# Reviewing a minibinder against an Ammoniphilus DUF2507 protein

This site posed a problem of mixed chemistry. Its helices, strand and loops set aromatic and aliphatic side chains beside charged ones, so a binder had to cover greasy surface without burying polar groups that lacked a partner. The target was a DUF2507 domain-containing protein from Ammoniphilus, possibly a single domain of it, and the binder was a 64-residue miniprotein.

Target sequence: MRQSFAVSSLFKERILLPPESVSNSSLGYLFFREKLLELVLGDSETHILYWVGKELGNSLDILVTEEIEDIFLQLDLGQVHITQQTANLVKYRISHHRFNLLPPSRLEKTCYLEAGFIAGAFEKVTSYYCAAHVTLQENKDQVDVLIEVAIDRAKNLAT

Starting binder: MKKKRVYYEIRLTWRNNGFEFTLTVRVEAPDPEKAKAYAKSEAEHVNGGDPGITVTVEEKVEDE

Structure prediction before any mutation:
Amino acid sequence: MRQSFAVSSLFKERILLPPESVSNSSLGYLFFREKLLELVLGDSETHILYWVGKELGNSLDILVTEEIEDIFLQLDLGQVHITQQTANLVKYRISHHRFNLLPPSRLEKTCYLEAGFIAGAFEKVTSYYCAAHVTLQENKDQVDVLIEVAIDRAKNLAT
Amino acid sequence: MKKKRVYYEIRLTWRNNGFEFTLTVRVEAPDPEKAKAYAKSEAEHVNGGDPGITVTVEEKVEDE
Repeated sequence: MRQSFAVSSLFKERILLPPESVSNSSLGYLFFREKLLELVLGDSETHILYWVGKELGNSLDILVTEEIEDIFLQLDLGQVHITQQTANLVKYRISHHRFNLLPPSRLEKTCYLEAGFIAGAFEKVTSYYCAAHVTLQENKDQVDVLIEVAIDRAKNLAT
Repeated sequence: MKKKRVYYEIRLTWRNNGFEFTLTVRVEAPDPEKAKAYAKSEAEHVNGGDPGITVTVEEKVEDE
């Protein structure tokens, strides 16, 4: 006879897992971002997620980087704010109620998918090599994800 | 005459829990040297690189 497991047992090691108030979409997000990706990708998670994200971003039908804010809203990836913008650097602050549901260490790693996605979109729009980096901004009531995108105008991808 | 499209497949191979995994990523680049330089830059960018990921590049040609 095969043993059965409750869904909640997948998160037993997590003391902060919310009770019955966590929506089904939030549980699906946690299942993939906290458990499944770490289990499959192991120590390579950050790098692999970034590569996958960049391929997705390079494949976007996108004309201007300002579309990223609406794309994130449509995909429920978070609300995006530009906090700094220069010719070679764009800094984003991303907020979402789900970010409080992940341990900060997991949030930082798993959001390299979003970092790659944004960097890939930037490469599509600018034709220059772009790279992104994730940090967190932890406040008393919430955690925001900070994504810094560097545009290397010395590395033209089309030529 | 049909146009030909050249692209590059970057193959990422890594190991986890006793299994070997492969991910293939597509990159459009003007030549294989640019594709390899791109792959090298990406491997070096995220957290100083990951020596556990093997990266190879292969040229592909398809009809448009």

All structures and outcomes here were predicted by computation, and none was measured. In each round, a script made several swaps together in the parent sequence, meaning the best design up to that point. The starting binder had no reliably modelled position on the target.

## Round 1: L12R and E42S

As a result of L12R and E42S, predicted affinity was lost. The first swap put a charge in place of a hydrophobic side chain on the binder's first strand, and the second removed an acid from its helix. Neither version docked convincingly, so contacts could not explain the decline, and both swaps were dropped.

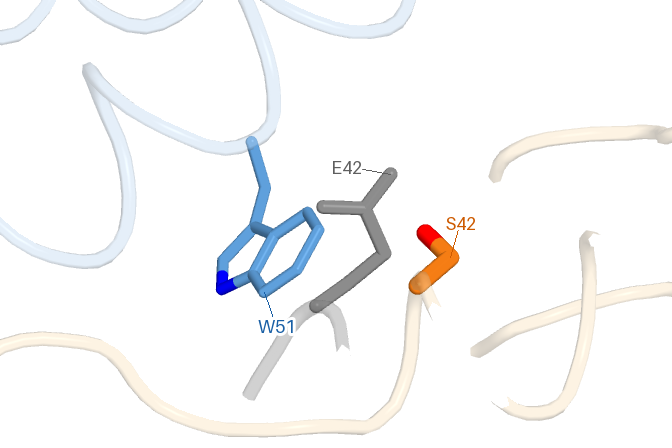
E42S near target W51, with the old binder laid onto the new pose, the old side chain in gray, the new one in orange and target residues in blue. Here and below, any dashes link polar atoms that lie close in one sampled model; the text counts only contacts that most of the models share.

## Round 2: W14Q and P30M

Computationally, the binder carrying W14Q and P30M bound unfavorably compared with the parent sequence. It gave up a large aromatic on the first strand and a proline that may have stiffened a loop. Its placement remained uncertain, leaving no contacts to interpret, and the starting binder stayed.

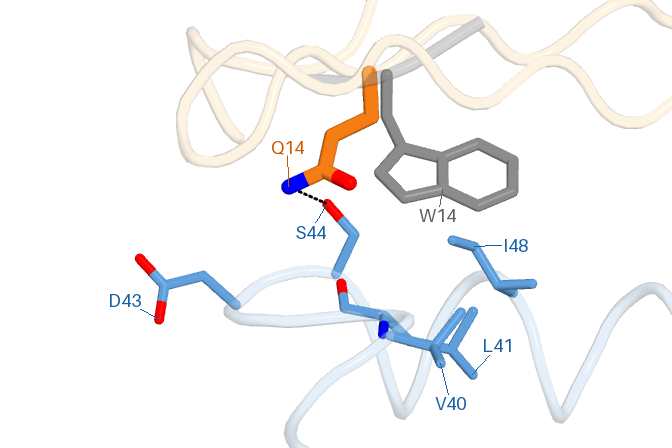
W14Q with target V40, L41, D43, S44 and I48.

## Round 3: E42D and D50V

For the E42D and D50V variant, expected binding was far stronger than the parent sequence's, and a well-defined complex appeared. On the binder's helix, D42 formed a salt bridge with target K54 and a hydrogen bond with target Y129, while its backbone bonded to target W51 and Y129. In a binder loop, V50 lay against target H47 and W51.

The shorter acid plausibly fitted its partners better, and valine may have spared the cost of burying a charge against rings. The credit could not be divided, and both swaps were carried forward.

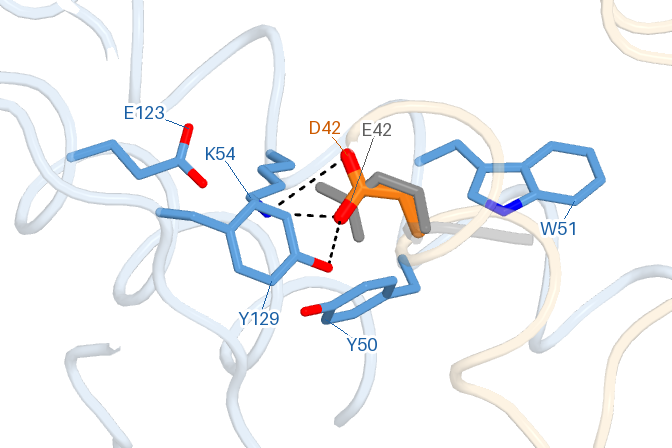
E42D with target Y50, W51, K54, E123 and Y129.

## Round 4: V25S, D42E and H45D

Once V25S, D42E and H45D were made, the binder was predicted to grip far more loosely than the parent sequence, and it lost its defined position. Binder V25, on the second strand, had only grazed target E55. Binder H45, on the helix, had touched target Y50, A131 and H133 and bonded to the backbone of target A132. Lengthening the acid at binder position 42 and adding another nearby may both have hurt. Nothing was kept.

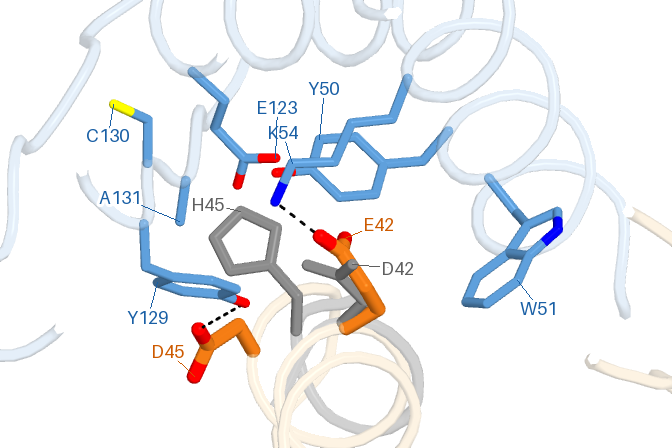
D42E and H45D with target Y50, W51, K54, E123, Y129 and A131.

## Round 5: E28N, H45A and V61E

The E28N, H45A and V61E swaps were about neutral for predicted affinity and were not adopted. Binder loop position 28 traded contact with target L157 for a hydrogen bond to target N58, and position 61 on the third strand stayed clear of the target. Binder A45 retained only the contact with target Y50. The histidine therefore seemed dispensable, although new contacts along the binder's first strand may have compensated.

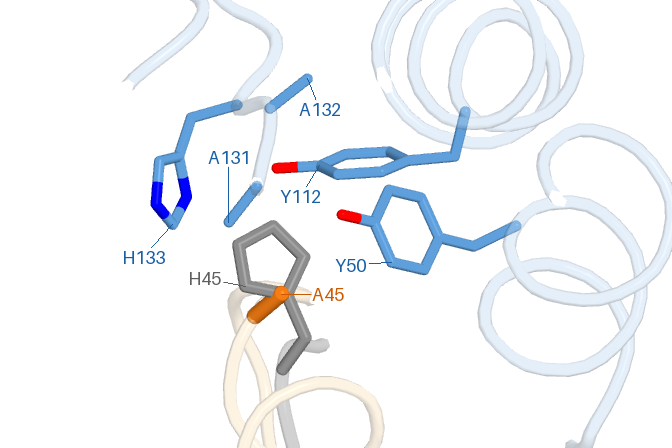
H45A with target Y50, Y112, A131, A132 and H133.

## Round 6: R5K and V46A

The modelled consequence of R5K and V46A was greatly weakened binding, so the parent sequence stood. On the binder's first strand, lysine lost the arginine's contact with target K124. Binder V46, in a loop, had nestled among target T46, H47, Y50 and Y112, whereas alanine no longer reached Y112. A less well filled hollow was a plausible cause, but the whole binder also shifted, which blurred the attribution.

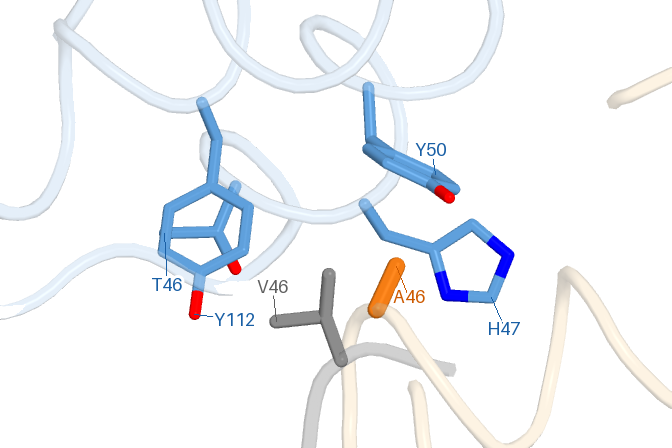
V46A with target T46, H47, Y50 and Y112.

## Round 7: K34D and S41R

As a result of K34D and S41R, both on the binder's helix, much predicted affinity was lost, and the pair was discarded. Binder R41 kept the serine's contact with target Y129 and added a salt bridge to target D152. Binder position 34 had no lasting contact with either charge. Contacts with target K124, L157 and T159 disappeared elsewhere, but the local changes did not explain so large a fall.

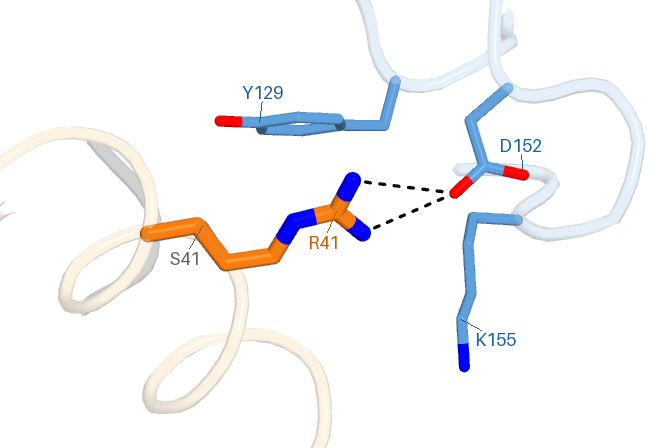
S41R with target Y129, D152 and K155.

## Round 8: R26K, D42E and A43Y

Computationally, the binder carrying R26K, D42E and A43Y bound very unfavorably compared with the parent sequence and was set aside. Binder position 26, on the second strand, still only brushed target E55. On the helix, binder Y43 contacted target H47, where alanine had skimmed target W51.

Binder E42 kept the salt bridge to target K54, but lost the backbone bonds to target W51 and Y129 and came close to the like charge of target E123. One extra methylene may thus have spoiled the fit, although the bulky tyrosine could also have contributed.

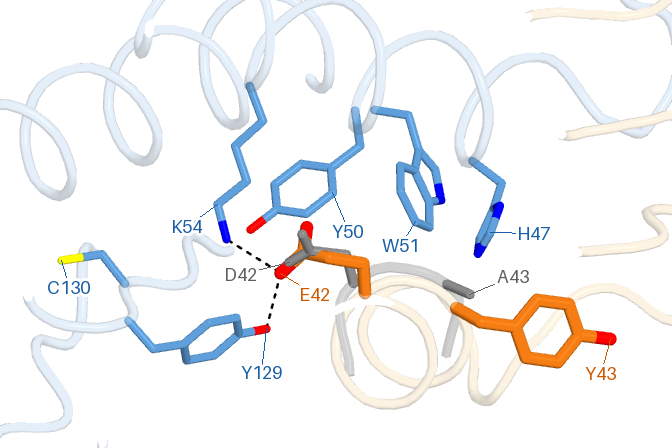
D42E and A43Y with target H47, Y50, W51, K54 and Y129.

## Round 9: A43Q and I53L

For the A43Q and I53L variant, expected binding was weaker than the parent sequence's, and neither swap was retained. Binder Q43 leaned more fully on target W51 than alanine had, while binder L53, in a loop, largely withdrew from that ring. Binder D42 also lost its backbone bond to target W51. Glutamine may have been a poor replacement for the hydrophobic cover that isoleucine had supplied.

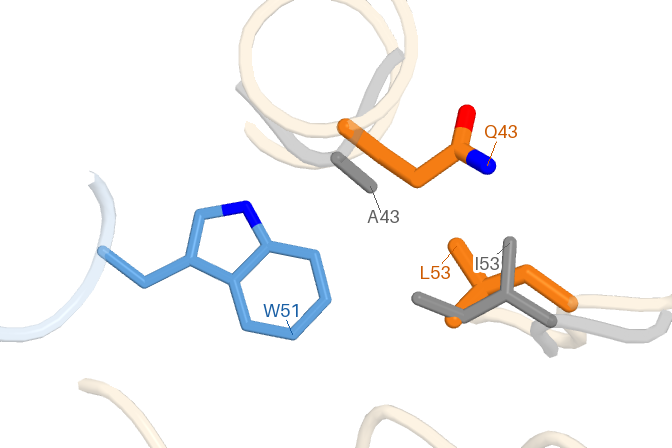
A43Q and I53L with target W51.

## Round 10: S41R and I53L

Once S41R and I53L were made, the binder was predicted to grip about as tightly as the parent sequence, which stayed in place. Binder R41 again paired with target D152, and binder L53 again eased away from target W51, which binder A43 now met more closely. Arginine was tolerable in this company, casting suspicion on K34D in round 7. Its salt bridge brought no net gain, perhaps because water competes well for such charges.

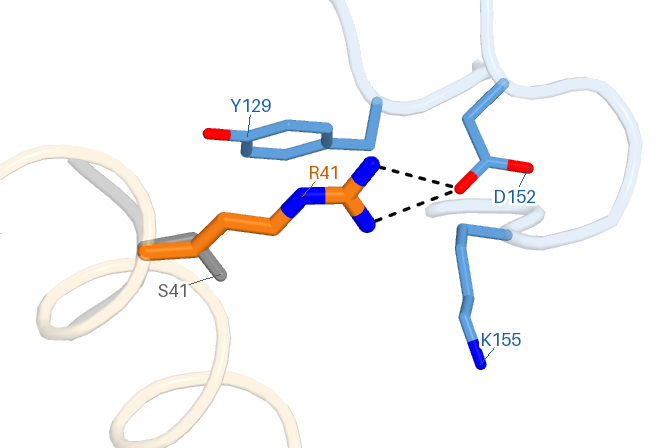
S41R with target Y129, D152 and K155.

## Round 11: E28D, P32L and I53L

The E28D, P32L and I53L swaps enhanced predicted affinity, and all three entered the parent sequence. Binder D28 made lighter contact with target L157 than glutamate had, and binder position 32, on the helix, remained off the interface. Binder L53 now rested on target H47, where isoleucine had rested on target W51.

Elsewhere, binder I10 met target W51, binder W14 met target L41, and binder N16 bonded to the backbone of target L39. Those contacts had also appeared in round 8, so they could not explain the gain alone. Nor could I53L be singled out, given its mixed history.

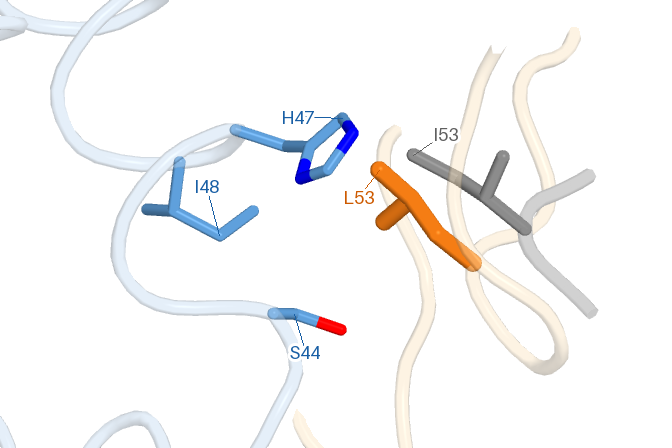
I53L with target S44, H47 and I48, with the old binder laid onto the new pose.

## Round 12: D31S, K34D and G52T

The modelled consequence of D31S, K34D and G52T was weakened binding, and the set was dropped. Binder positions 31, in a loop, and 34 made no persistent contact before or after. Binder T52 grazed target S44, which glycine had not, and the backbone bond to target H47 passed from binder G49 to binder A43. A branched residue may have distorted this loop, though K34D was again a suspect.

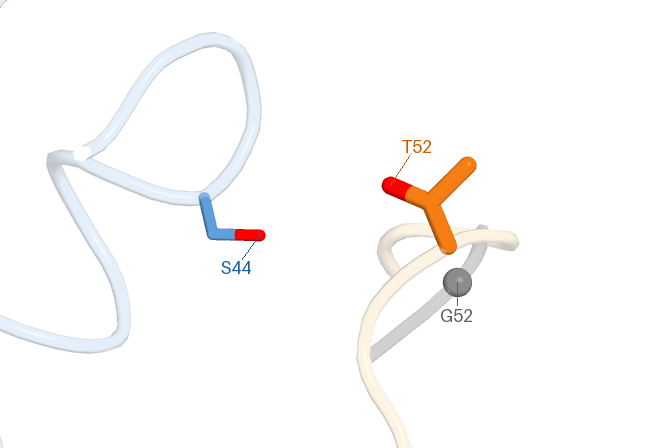
G52T with target S44.

## Round 13: A29L, D42K and H45I

As a result of A29L, D42K and H45I, predicted affinity fell sharply and the binder could no longer be placed reliably. Binder A29, in a loop, had shared a backbone hydrogen bond with target L157, and binder H45 had bonded to the backbone of target A132. The likeliest problem was binder K42, which put a positive charge where aspartate had paired with target K54. None of the swaps survived.

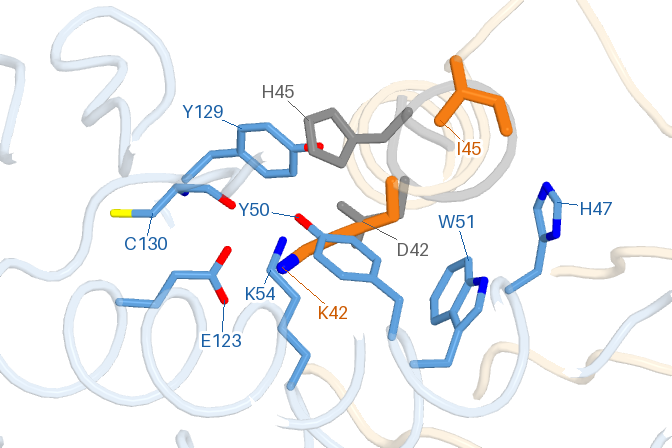
D42K and H45I with target H47, Y50, W51, K54, E123 and Y129, with the variant laid onto the earlier design's pose.

## Round 14: R26M and A39L

Computationally, the binder carrying R26M and A39L bound far less favorably than the parent sequence, had no dependable docking position and was rejected. Binder R26 had only brushed target E55, and binder A39, on the helix, had only brushed target W51. Such light contacts explained little. Leucine may have crowded the tryptophan or the binder's own core, or the arginine's charge may have helped at a distance.

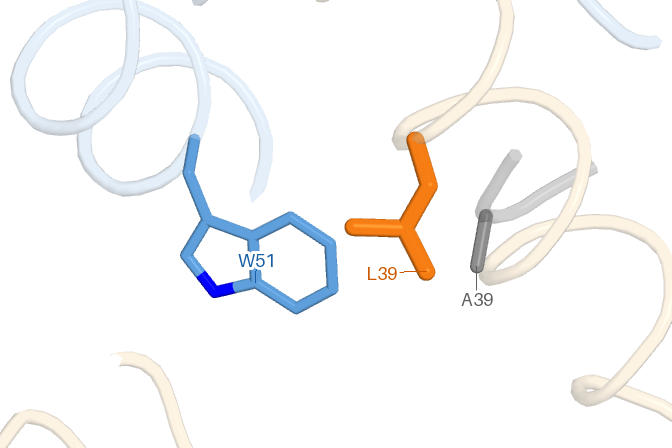
A39L with target W51.

## Round 15: V50R and V55F

For the V50R and V55F variant, expected binding was on par with the parent sequence's, so it was not taken forward. Binder position 50 moved from target H47 to lie against target D43, though without a salt bridge. Binder F55, on the third strand, covered target W51 as valine had. Valine at binder position 50 thus appeared replaceable, at least alongside this phenylalanine.

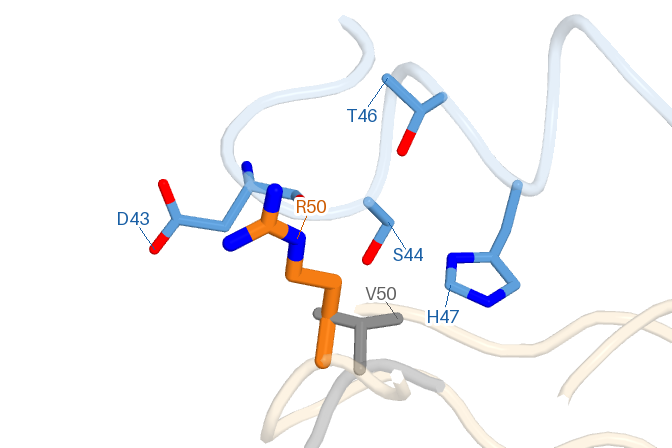
V50R with target D43, S44, T46 and H47.

## Round 16: H45A, V46A and G49P

Once H45A, V46A and G49P were made, the predicted grip was about as tight as that of the parent sequence, which was retained. Binder A45 again touched only target Y50, and binder P49 lost the glycine's backbone bond to target H47. This time binder A46 still reached target H47, Y50 and Y112, with backbone bonds to target T46 and H47. The smaller neighbor or stiffer loop may have let alanine settle deeper.

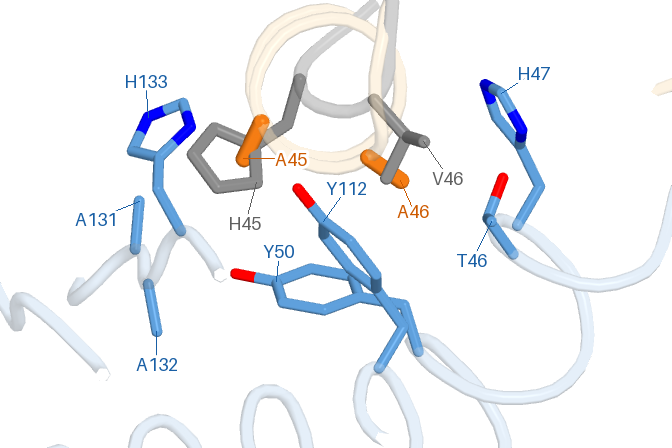
V46A and H45A with target T46, H47, Y50, Y112, A131, A132 and H133.

## Round 17: V46A and G52T

The V46A and G52T swaps reduced predicted affinity and were discarded. Binder A46 held on to target H47 alone, losing target T46, Y50 and Y112. Binder T52 skimmed target D43 and S44, and binder G49 again lost its bond to target H47. Both swaps had featured in earlier losses, and either could have unsettled this loop.

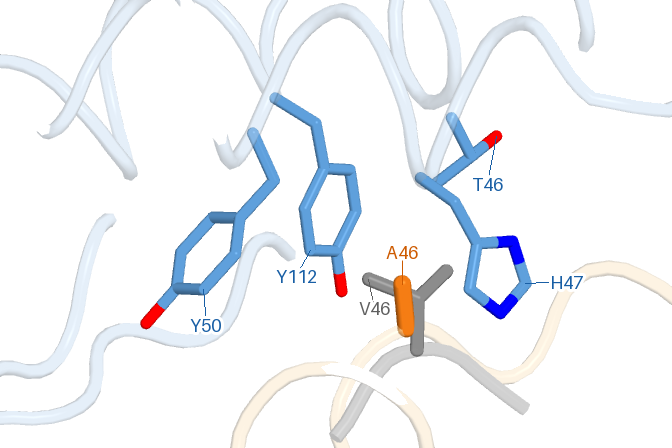
V46A with target T46, H47, Y50 and Y112.

## Round 18: I10V, Y38L and V50L

The modelled consequence of I10V, Y38L and V50L was weakened binding, leaving the parent sequence unchanged. Binder V10 still met target W51, while binder L50 had only a faint contact with target H47. On the helix, binder Y38 had spanned target Y129, K155, N156 and L157 and bonded to the backbone of N156. Leucine kept only target Y129 and L157, and binder A29 and P30 lost their hold on the latter. Losing the tyrosine's reach was a plausible cause.

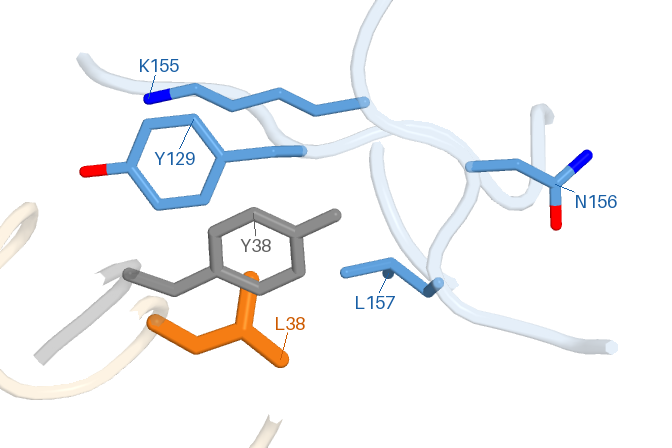
Y38L with target Y129, K155, N156 and L157.

## Round 19: L23F, P30L and V46Y

As a result of L23F, P30L and V46Y, a great deal of predicted affinity was lost, along with any trustworthy placement, and the swaps were dropped. Binder L23, on the second strand, had lightly touched target I48 and V52, and binder P30 had rested on target L157. Tyrosine may have been too large for the hollow that binder V46 occupied, but the other swaps could also have disturbed the fold.

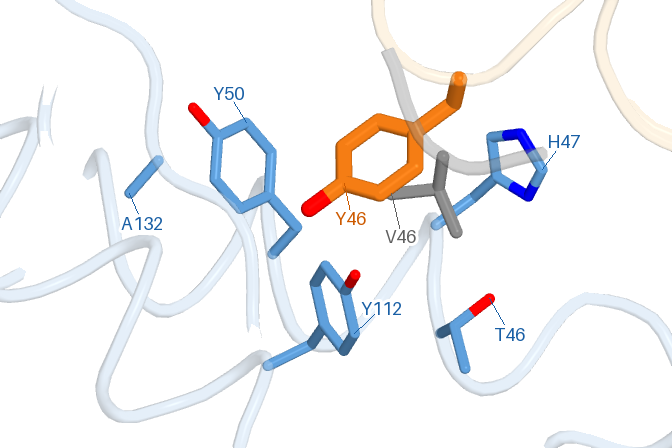
V46Y with target T46, H47, Y50, Y112 and A132.

## The resulting design

The best design came from round 11 and differed from the start by E28D, P32L, E42D, D50V and I53L. It was predicted to bind far better than the starting binder, through a confidently modelled interface.

Final binder: MKKKRVYYEIRLTWRNNGFEFTLTVRVDAPDLEKAKAYAKSDAEHVNGGVPGLTVTVEEKVEDE

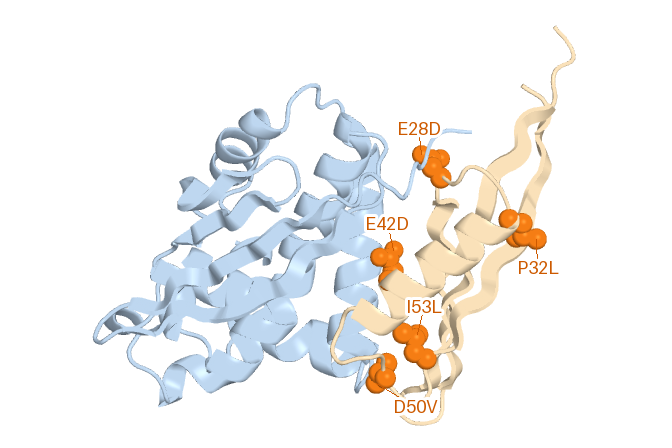
The whole final complex, with the target in pale blue, the binder in pale orange and side chains that differ from the start as orange spheres.

## What the predictions favored

The predictions favored a short acid at binder position 42, paired with target K54 and hydrogen bonded to target Y129. They also favored hydrophobic cover for the target's rings, with binder I10, L12 and V55 on target W51, and binder V50 and L53 on target H47. Valine suited binder position 46, among target T46, H47, Y50 and Y112, whereas alanine was tolerated only in the variant that preserved contact with Y112.

At one flank, binder Y38 supplied a ring and a hydrogen bond to the target's K155 to L157 loop, helped by binder A29 and P30. At the other, binder W14 lay against target L41, S44 and I48, and binder N16 bonded to the backbone of target L39 and V40. Binder position 45 accepted histidine or alanine, and arginine was tolerable at binder positions 41 and 50 without a net benefit.

The predictions disfavored variants with glutamate or lysine at binder position 42, larger residues at 39 or 43, tyrosine at 46, threonine at 52 or aspartate at 34. Because no swap was tested alone, these preferences remained inferences, best supported where they recurred in different combinations.